# Side-chain choices for a minibinder against an EIIA component

A lone phenylalanine sits on a loop of the target site, which also presents helical leucines and isoleucines and several polar and charged side chains. The target is the ascorbate-specific PTS system EIIA component from Bacilli, and the binder is a helical miniprotein of 94 residues. All structures here are modeled, so every outcome is a prediction rather than a measurement.

Target sequence: MLQGLLLEEDIQFEDKVENWEDAIRLVAHPLLRKGKIEESYITAMIQNVKENGPFIHIGDHLALPHSRPEDGVREKGMSLLKLSEPINLLNDPEHPISVFICLAASDNTTHLNALISLTKILSKKENLKALLESTTVDTVSQVLKGE

Starting binder: QKYKKVSIAARILGIILGYLFYPYVKKVMKLSEKFAEELTKEEHLEIAEEWKKGDLSAESLIKAMRKVAKKYGKEDALELVEEIEELLEKAKKQ

Predicted complex (target, then binder):
Amino acid sequence: MLQGLLLEEDIQFEDKVENWEDAIRLVAHPLLRKGKIEESYITAMIQNVKENGPFIHIGDHLALPHSRPEDGVREKGMSLLKLSEPINLLNDPEHPISVFICLAASDNTTHLNALISLTKILSKKENLKALLESTTVDTVSQVLKGE
Amino acid sequence: QKYKKVSIAARILGIILGYLFYPYVKKVMKLSEKFAEELTKEEHLEIAEEWKKGDLSAESLIKAMRKVAKKYGKEDALELVEEIEELLEKAKKQ
């Protein structure tokens, strides 16, 4: 399910970011640059967190920024940002994040199937640990292949 | 601390519910948090598998949640499913 959605070129490693909003802008940047999303999609993802709280914090140091297709998705895509230094979502130390996975889906079926696939892969403790400890694109790719 | 108590499967189910129930995001997220505490990781994964068999609609998700909660005798979870179903009915009436 995730194979064609997350491309190795859309996986980024950075030491740190200035704030949590910049982390969302940075993880989304490959999709923006390729024209898969509009600026409005990034704005919507940030506003969703401000309005609804840290709901994208789905696991230990793991966040899943996303919004609705009508907020600015032109083409489905996925991207990932791994930070060496965690950033606190909403500046809240209860919500430290070191891995951001951005999901842009052009339709509900694609969106929901991607979420199901992530659930299956990341519910295994060894996979989550490998992702959080990853320092290379190859490691991230292998974890998210689901093998 | 309590973030580690709730599984990734439960967290993603909450995201799915918020996505499907867009007009009632805050209310459904509150209910989903309570629901997340009633089931195990394996039970949430079973909901996902059951839901995938259908059309990935809000209605089929409610049916999958109810089916798994009934299977494992989770009475408090069943009450939460009824509240979530009421939100779906409100959303349909607009």

Each variant is made from and compared with the current lead, initially the starting binder.

## 1. Ile16Glu

Q: What does Ile16Glu do in the binder's first helix?

A: It is far inferior by the score. Ile16 rests against target Leu112 and Leu115, whereas the variant has no reliable placement. Burying a charge against these leucines is probably costly.

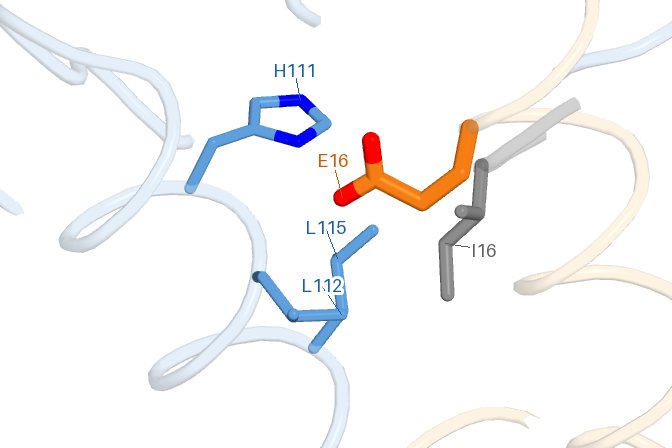
Ile16Glu, with the old side chain in gray, the new in orange, and target His111, Leu112 and Leu115 in blue. These views use one predicted model apiece and draw its polar contacts as dashes; some don't hold up in repeat predictions, and the text doesn't count them.

## 2. Tyr3Thr

Q: How does Tyr3Thr fare in the binder's opening loop?

A: By the score, it is inferior. Tyr3 lies against target His57 and His95 and hydrogen-bonds to the His57 backbone. Threonine, perhaps too short to reach, makes no lasting contact.

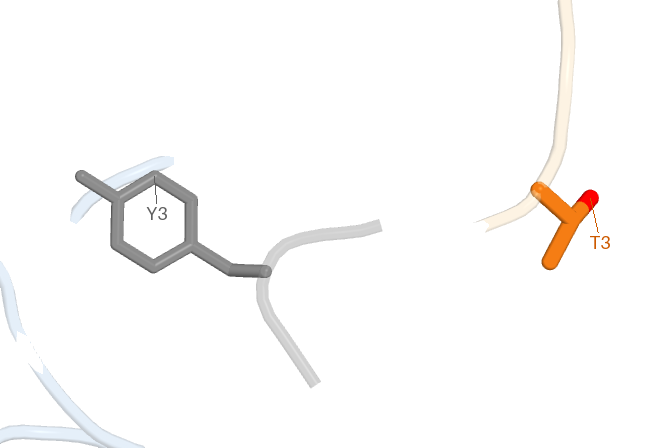
Tyr3Thr, with the old binder laid onto the new pose and no target residue close enough to draw.

## 3. Tyr3Lys

Q: What about Tyr3Lys at the same position?

A: It is about level by the score, and Tyr3 stays. Lysine also gives up the histidine contacts, while binder Ile15 gains target Leu64. The tyrosine's contacts therefore appear replaceable.

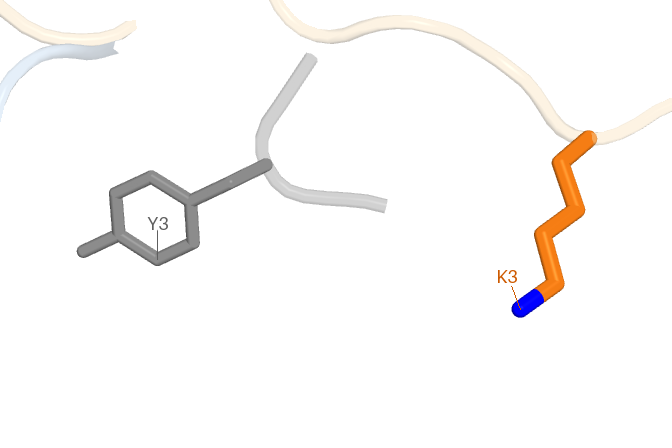
Tyr3Lys, with the old binder laid onto the new pose and no target residue in range.

## 4. Arg11Met+Tyr19His

Q: What follows from Arg11Met+Tyr19His in helix 1?

A: The pair is far inferior by the score. In the current lead, Arg11 meets target Ile58, while Tyr19 nestles among target Arg68, Pro69, Asn108 and His111. The variant's placement is uncertain, and either mutation could be responsible.

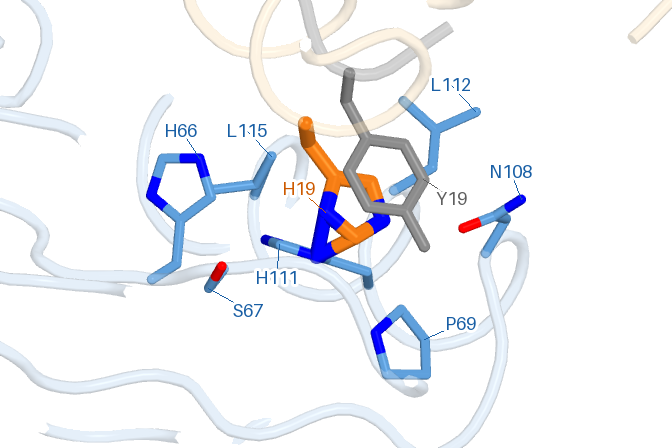
Tyr19His beside target residues including Pro69, Asn108 and His111.

## 5. Arg11Phe

Q: How does Arg11Phe perform alone?

A: It is far inferior by the score. Arginine's contact with target Ile58 gives way to an undefined binding mode, suggesting that a rigid ring cannot replace this flexible, charged side chain.

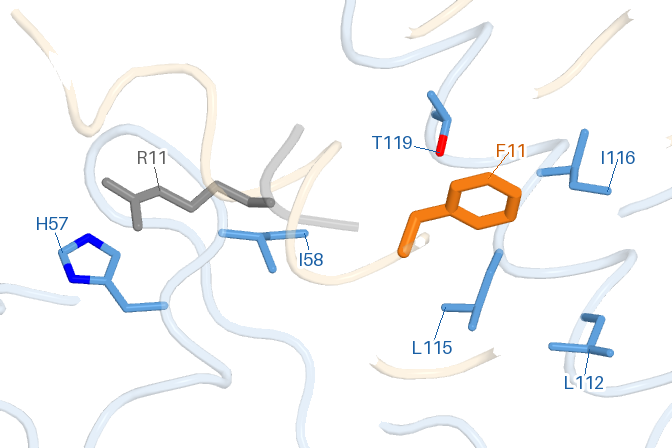
Arg11Phe laid onto the earlier pose, with target residues including His57, Ile58 and Leu115.

## 6. Arg11Ile

Q: And what does Arg11Ile do?

A: This too is far inferior by the score. Isoleucine might seem a natural partner for target Ile58, yet no convincing complex emerges. Hydrophobicity alone appears insufficient here.

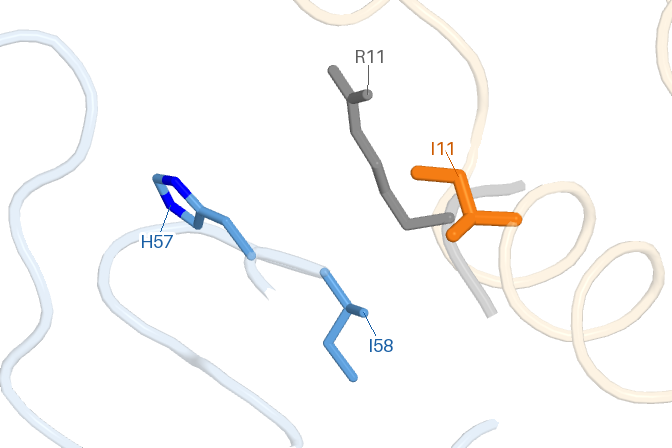
Arg11Ile near target His57 and Ile58.

## 7. Ala9Asn+Arg11Lys

Q: How does Ala9Asn+Arg11Lys, both in helix 1, compare?

A: By the score, it is far inferior. Ala9 only grazes target Thr119 and Ser123, Arg11 leans on target Ile58, and the variant cannot be placed reliably. Lysine preserves the charge, but the larger Asn9 may crowd the interface, so the cause remains open.

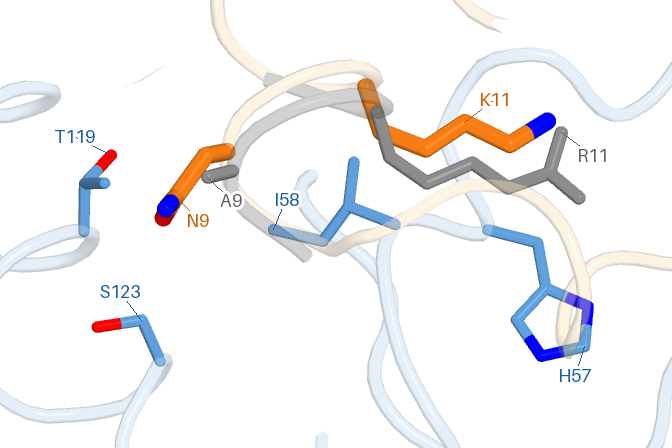
Ala9Asn+Arg11Lys with target His57, Ile58, Thr119 and Ser123.

## 8. Ile8Val

Q: What comes of Ile8Val in helix 1?

A: It is superior by the score and becomes the current lead. Ile8 touches target Ile58, Gly59, Leu122 and Leu128, while valine keeps only Leu122. The smaller side chain may fit more easily, though the contacts alone do not explain the gain.

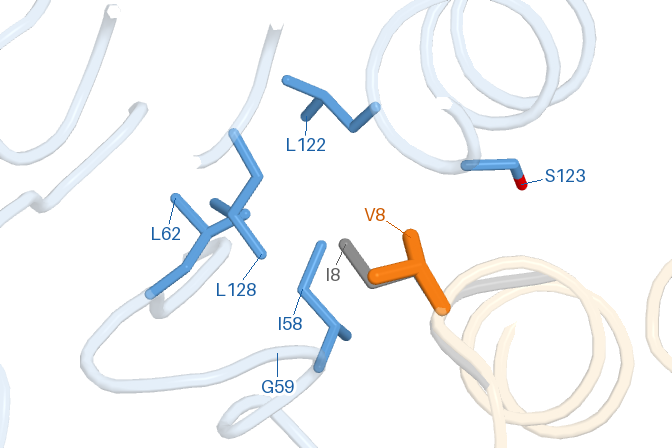
Ile8Val among target residues including Ile58, Gly59, Leu122 and Leu128.

## 9. Glu79Lys

Q: What is the effect of the charge reversal Glu79Lys in helix 5?

A: The variant is inferior by the score. Neither residue steadily engages the target, so the contacts offer no explanation.

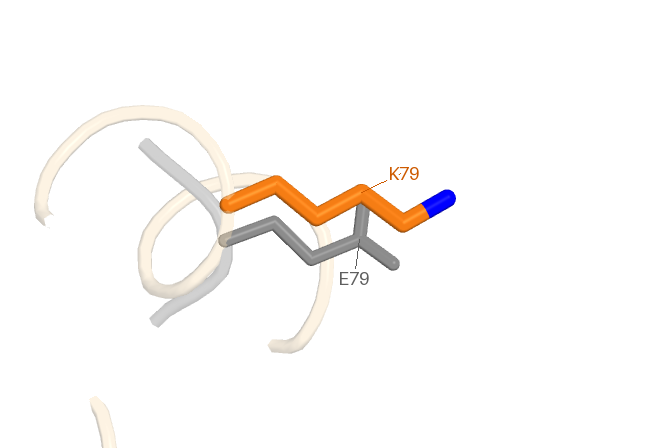
Glu79Lys, with no target residue near enough to show.

## 10. Tyr22Pro

Q: How does Tyr22Pro fare in the loop after helix 1?

A: It is superior by the score and is carried forward. Tyr22 lies against target Arg68, which proline merely brushes, and binder Lys26 gains a hydrogen bond to the target's Glu51 backbone. Proline may restrain the loop in a shape that positions helix 2.

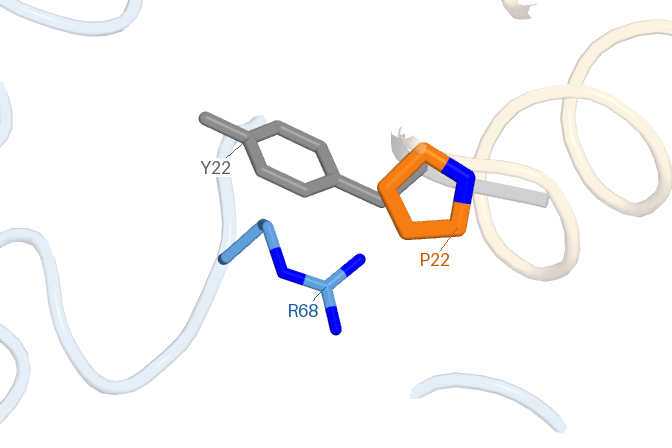
Tyr22Pro beside target Arg68.

## 11. Trp51Thr

Q: What does Trp51Thr do in helix 3?

A: By the score, it is inferior. Tryptophan covers target Leu112 and Ile116, but threonine reaches only Ile116. Nearby packing rearranges, and binder Tyr19 loses its side-chain hydrogen bond to target Asn108. Threonine may be too small to support this region.

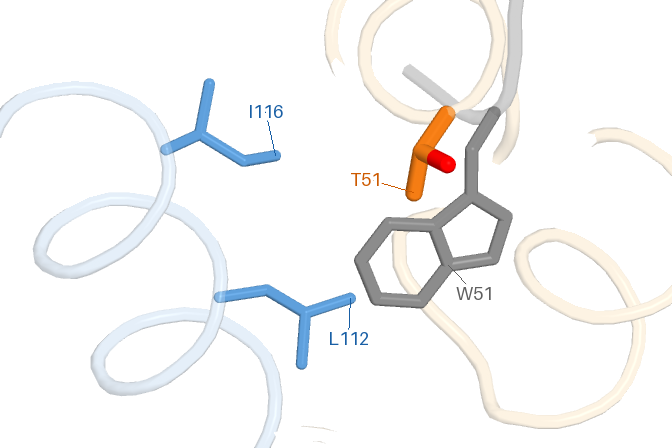
Trp51Thr with target Leu112 and Ile116.

## 12. Leu45Thr

Q: How does Leu45Thr, also in helix 3, turn out?

A: It is far inferior by the score. Leucine sits against target Thr119 and Ser123, and threonine holds neither. Other losses include binder Lys26's hydrogen bond and binder Ile15's contact with target Leu115. Leucine's nonpolar reach probably helps seat the binder.

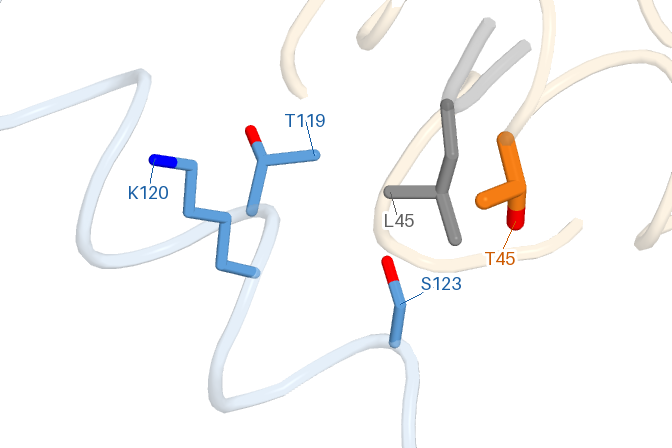
Leu45Thr near target Thr119, Lys120 and Ser123.

## 13. Pro22Met+Lys26Met

Q: What happens with Pro22Met+Lys26Met, spanning the loop and helix 2?

A: The result is far inferior by the score, with no dependable docking. The variant removes both the proline that skims target Arg68 and the lysine that bonds to the target's Glu51 backbone, so their effects cannot be separated.

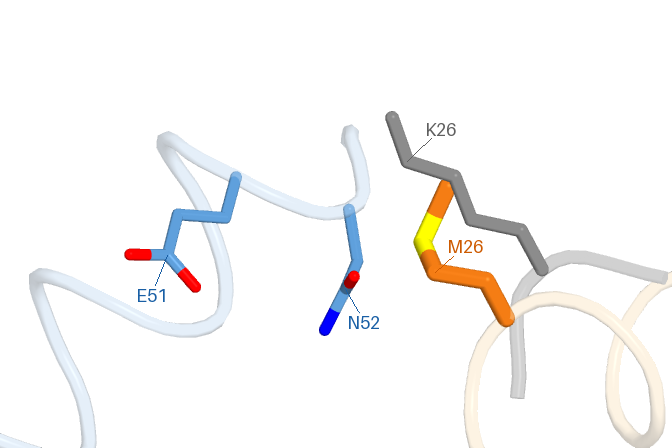
Lys26Met beside target Glu51 and Asn52.

## 14. Ala48Val

Q: What does Ala48Val change in helix 3?

A: It is superior by the score and joins the current lead. Alanine has no lasting target contact, whereas valine reaches target Ile116. The added hydrophobic packing apparently outweighs binder Leu45's lost contact with target Thr119.

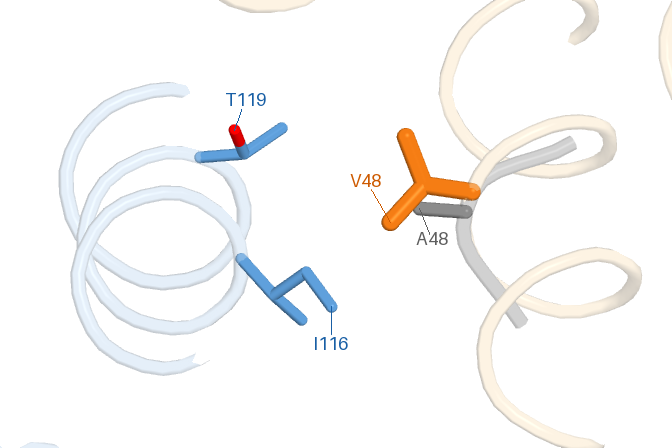
Ala48Val with target Ile116 and Thr119.

## 15. Tyr19Phe

Q: How does Tyr19Phe, which removes a hydroxyl, compare?

A: The two are comparable by the score, and Tyr19 remains. Phenylalanine keeps the backbone hydrogen bond to target Arg68 and the packing against target Arg68, Pro69, Asn108, His111 and Leu112. Only the hydrogen bond to Asn108 disappears, suggesting that the ring does most of the work.

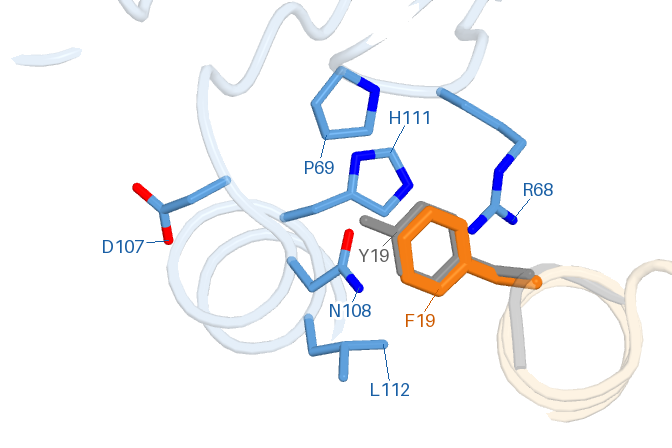
Tyr19Phe among target residues including Arg68, Pro69, Asn108 and His111.

## 16. Arg11Tyr+Leu45Val

Q: What follows from Arg11Tyr+Leu45Val in helices 1 and 3?

A: By the score, it is far inferior. Arg11 and Leu45 contact target Ile58 and Ser123 respectively, and the variant finds no trustworthy pose. Both positions are sensitive in single-mutation variants, so either could contribute.

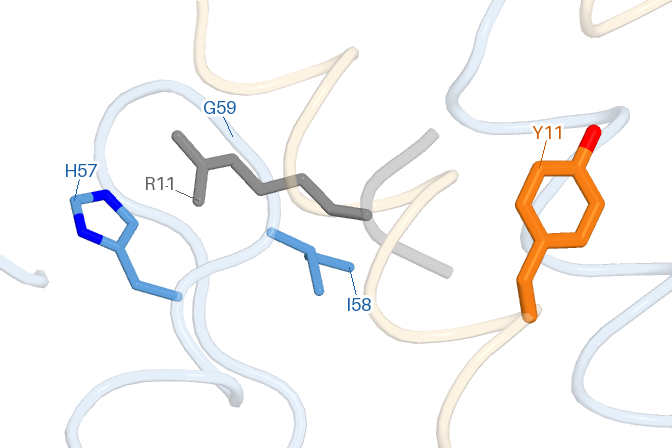
Arg11Tyr laid onto the earlier pose, with target His57, Ile58 and Gly59.

## 17. Met29Leu+Trp51Tyr

Q: What follows from Met29Leu+Trp51Tyr in helices 2 and 3?

A: The pair is superior by the score, and both are kept. Leu29 preserves methionine's contact with target Phe55, while Tyr51 retains target Ile116 but releases Leu112. Binder Ile16 and Val25 pick up target Leu112 and Asn52 respectively, and binder Val8 loses a contact it had regained with target Ile58. The overall fit may improve, but neither mutation can be credited alone.

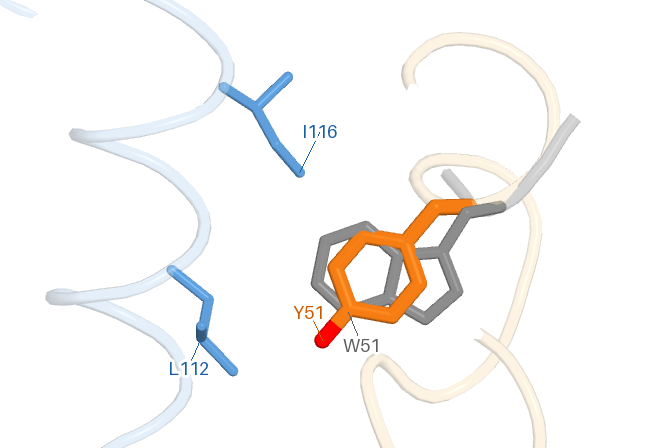
Trp51Tyr with target Leu112 and Ile116.

## 18. Val25Ile

Q: How does Val25Ile fare in helix 2?

A: It is essentially tied by the score, so Val25 stays. Both side chains touch target Asn52, and the extra carbon finds no new partner.

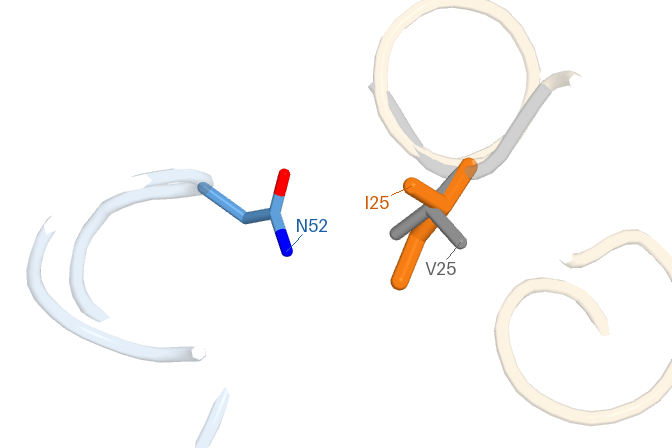
Val25Ile beside target Asn52.

## What the predictions favor

The overall best design carries Ile8Val+Tyr22Pro+Met29Leu+Ala48Val+Trp51Tyr. It is far superior to the start by the score, and its interface is modeled with confidence.

Final binder: QKYKKVSVAARILGIILGYLFPPYVKKVLKLSEKFAEELTKEEHLEIVEEYKKGDLSAESLIKAMRKVAKKYGKEDALELVEEIEELLEKAKKQ

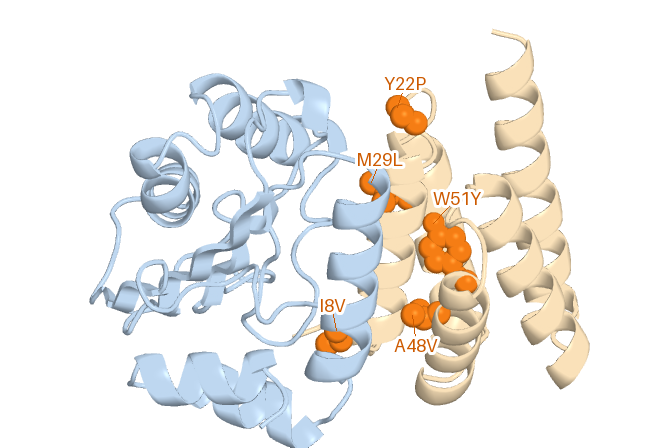
The final complex, with the target pale blue, the binder pale orange and the changed side chains as orange spheres.

Along binder helix 1, the predictions favor a compact valine at 8 and a nonpolar ridge of Ile12, Ile15 and Ile16 facing target Ile58, Leu112 and Leu115. They prefer arginine at 11 and accept tyrosine or phenylalanine at 19.

Further along the binder, they favor proline at 22 and accept valine or isoleucine at 25, with Lys26 reaching the target backbone and nonpolar Leu29 against target Phe55. Helix 3 does best with leucine at 45, valine at 48 and an aromatic ring at 51, together covering target Ile116, Thr119 and Ser123.

The changes they disfavor in the binder are glutamate at 16, phenylalanine or isoleucine at 11, threonine at 3, 45 or 51, and lysine at 79, even though that position makes no steady contact with the target.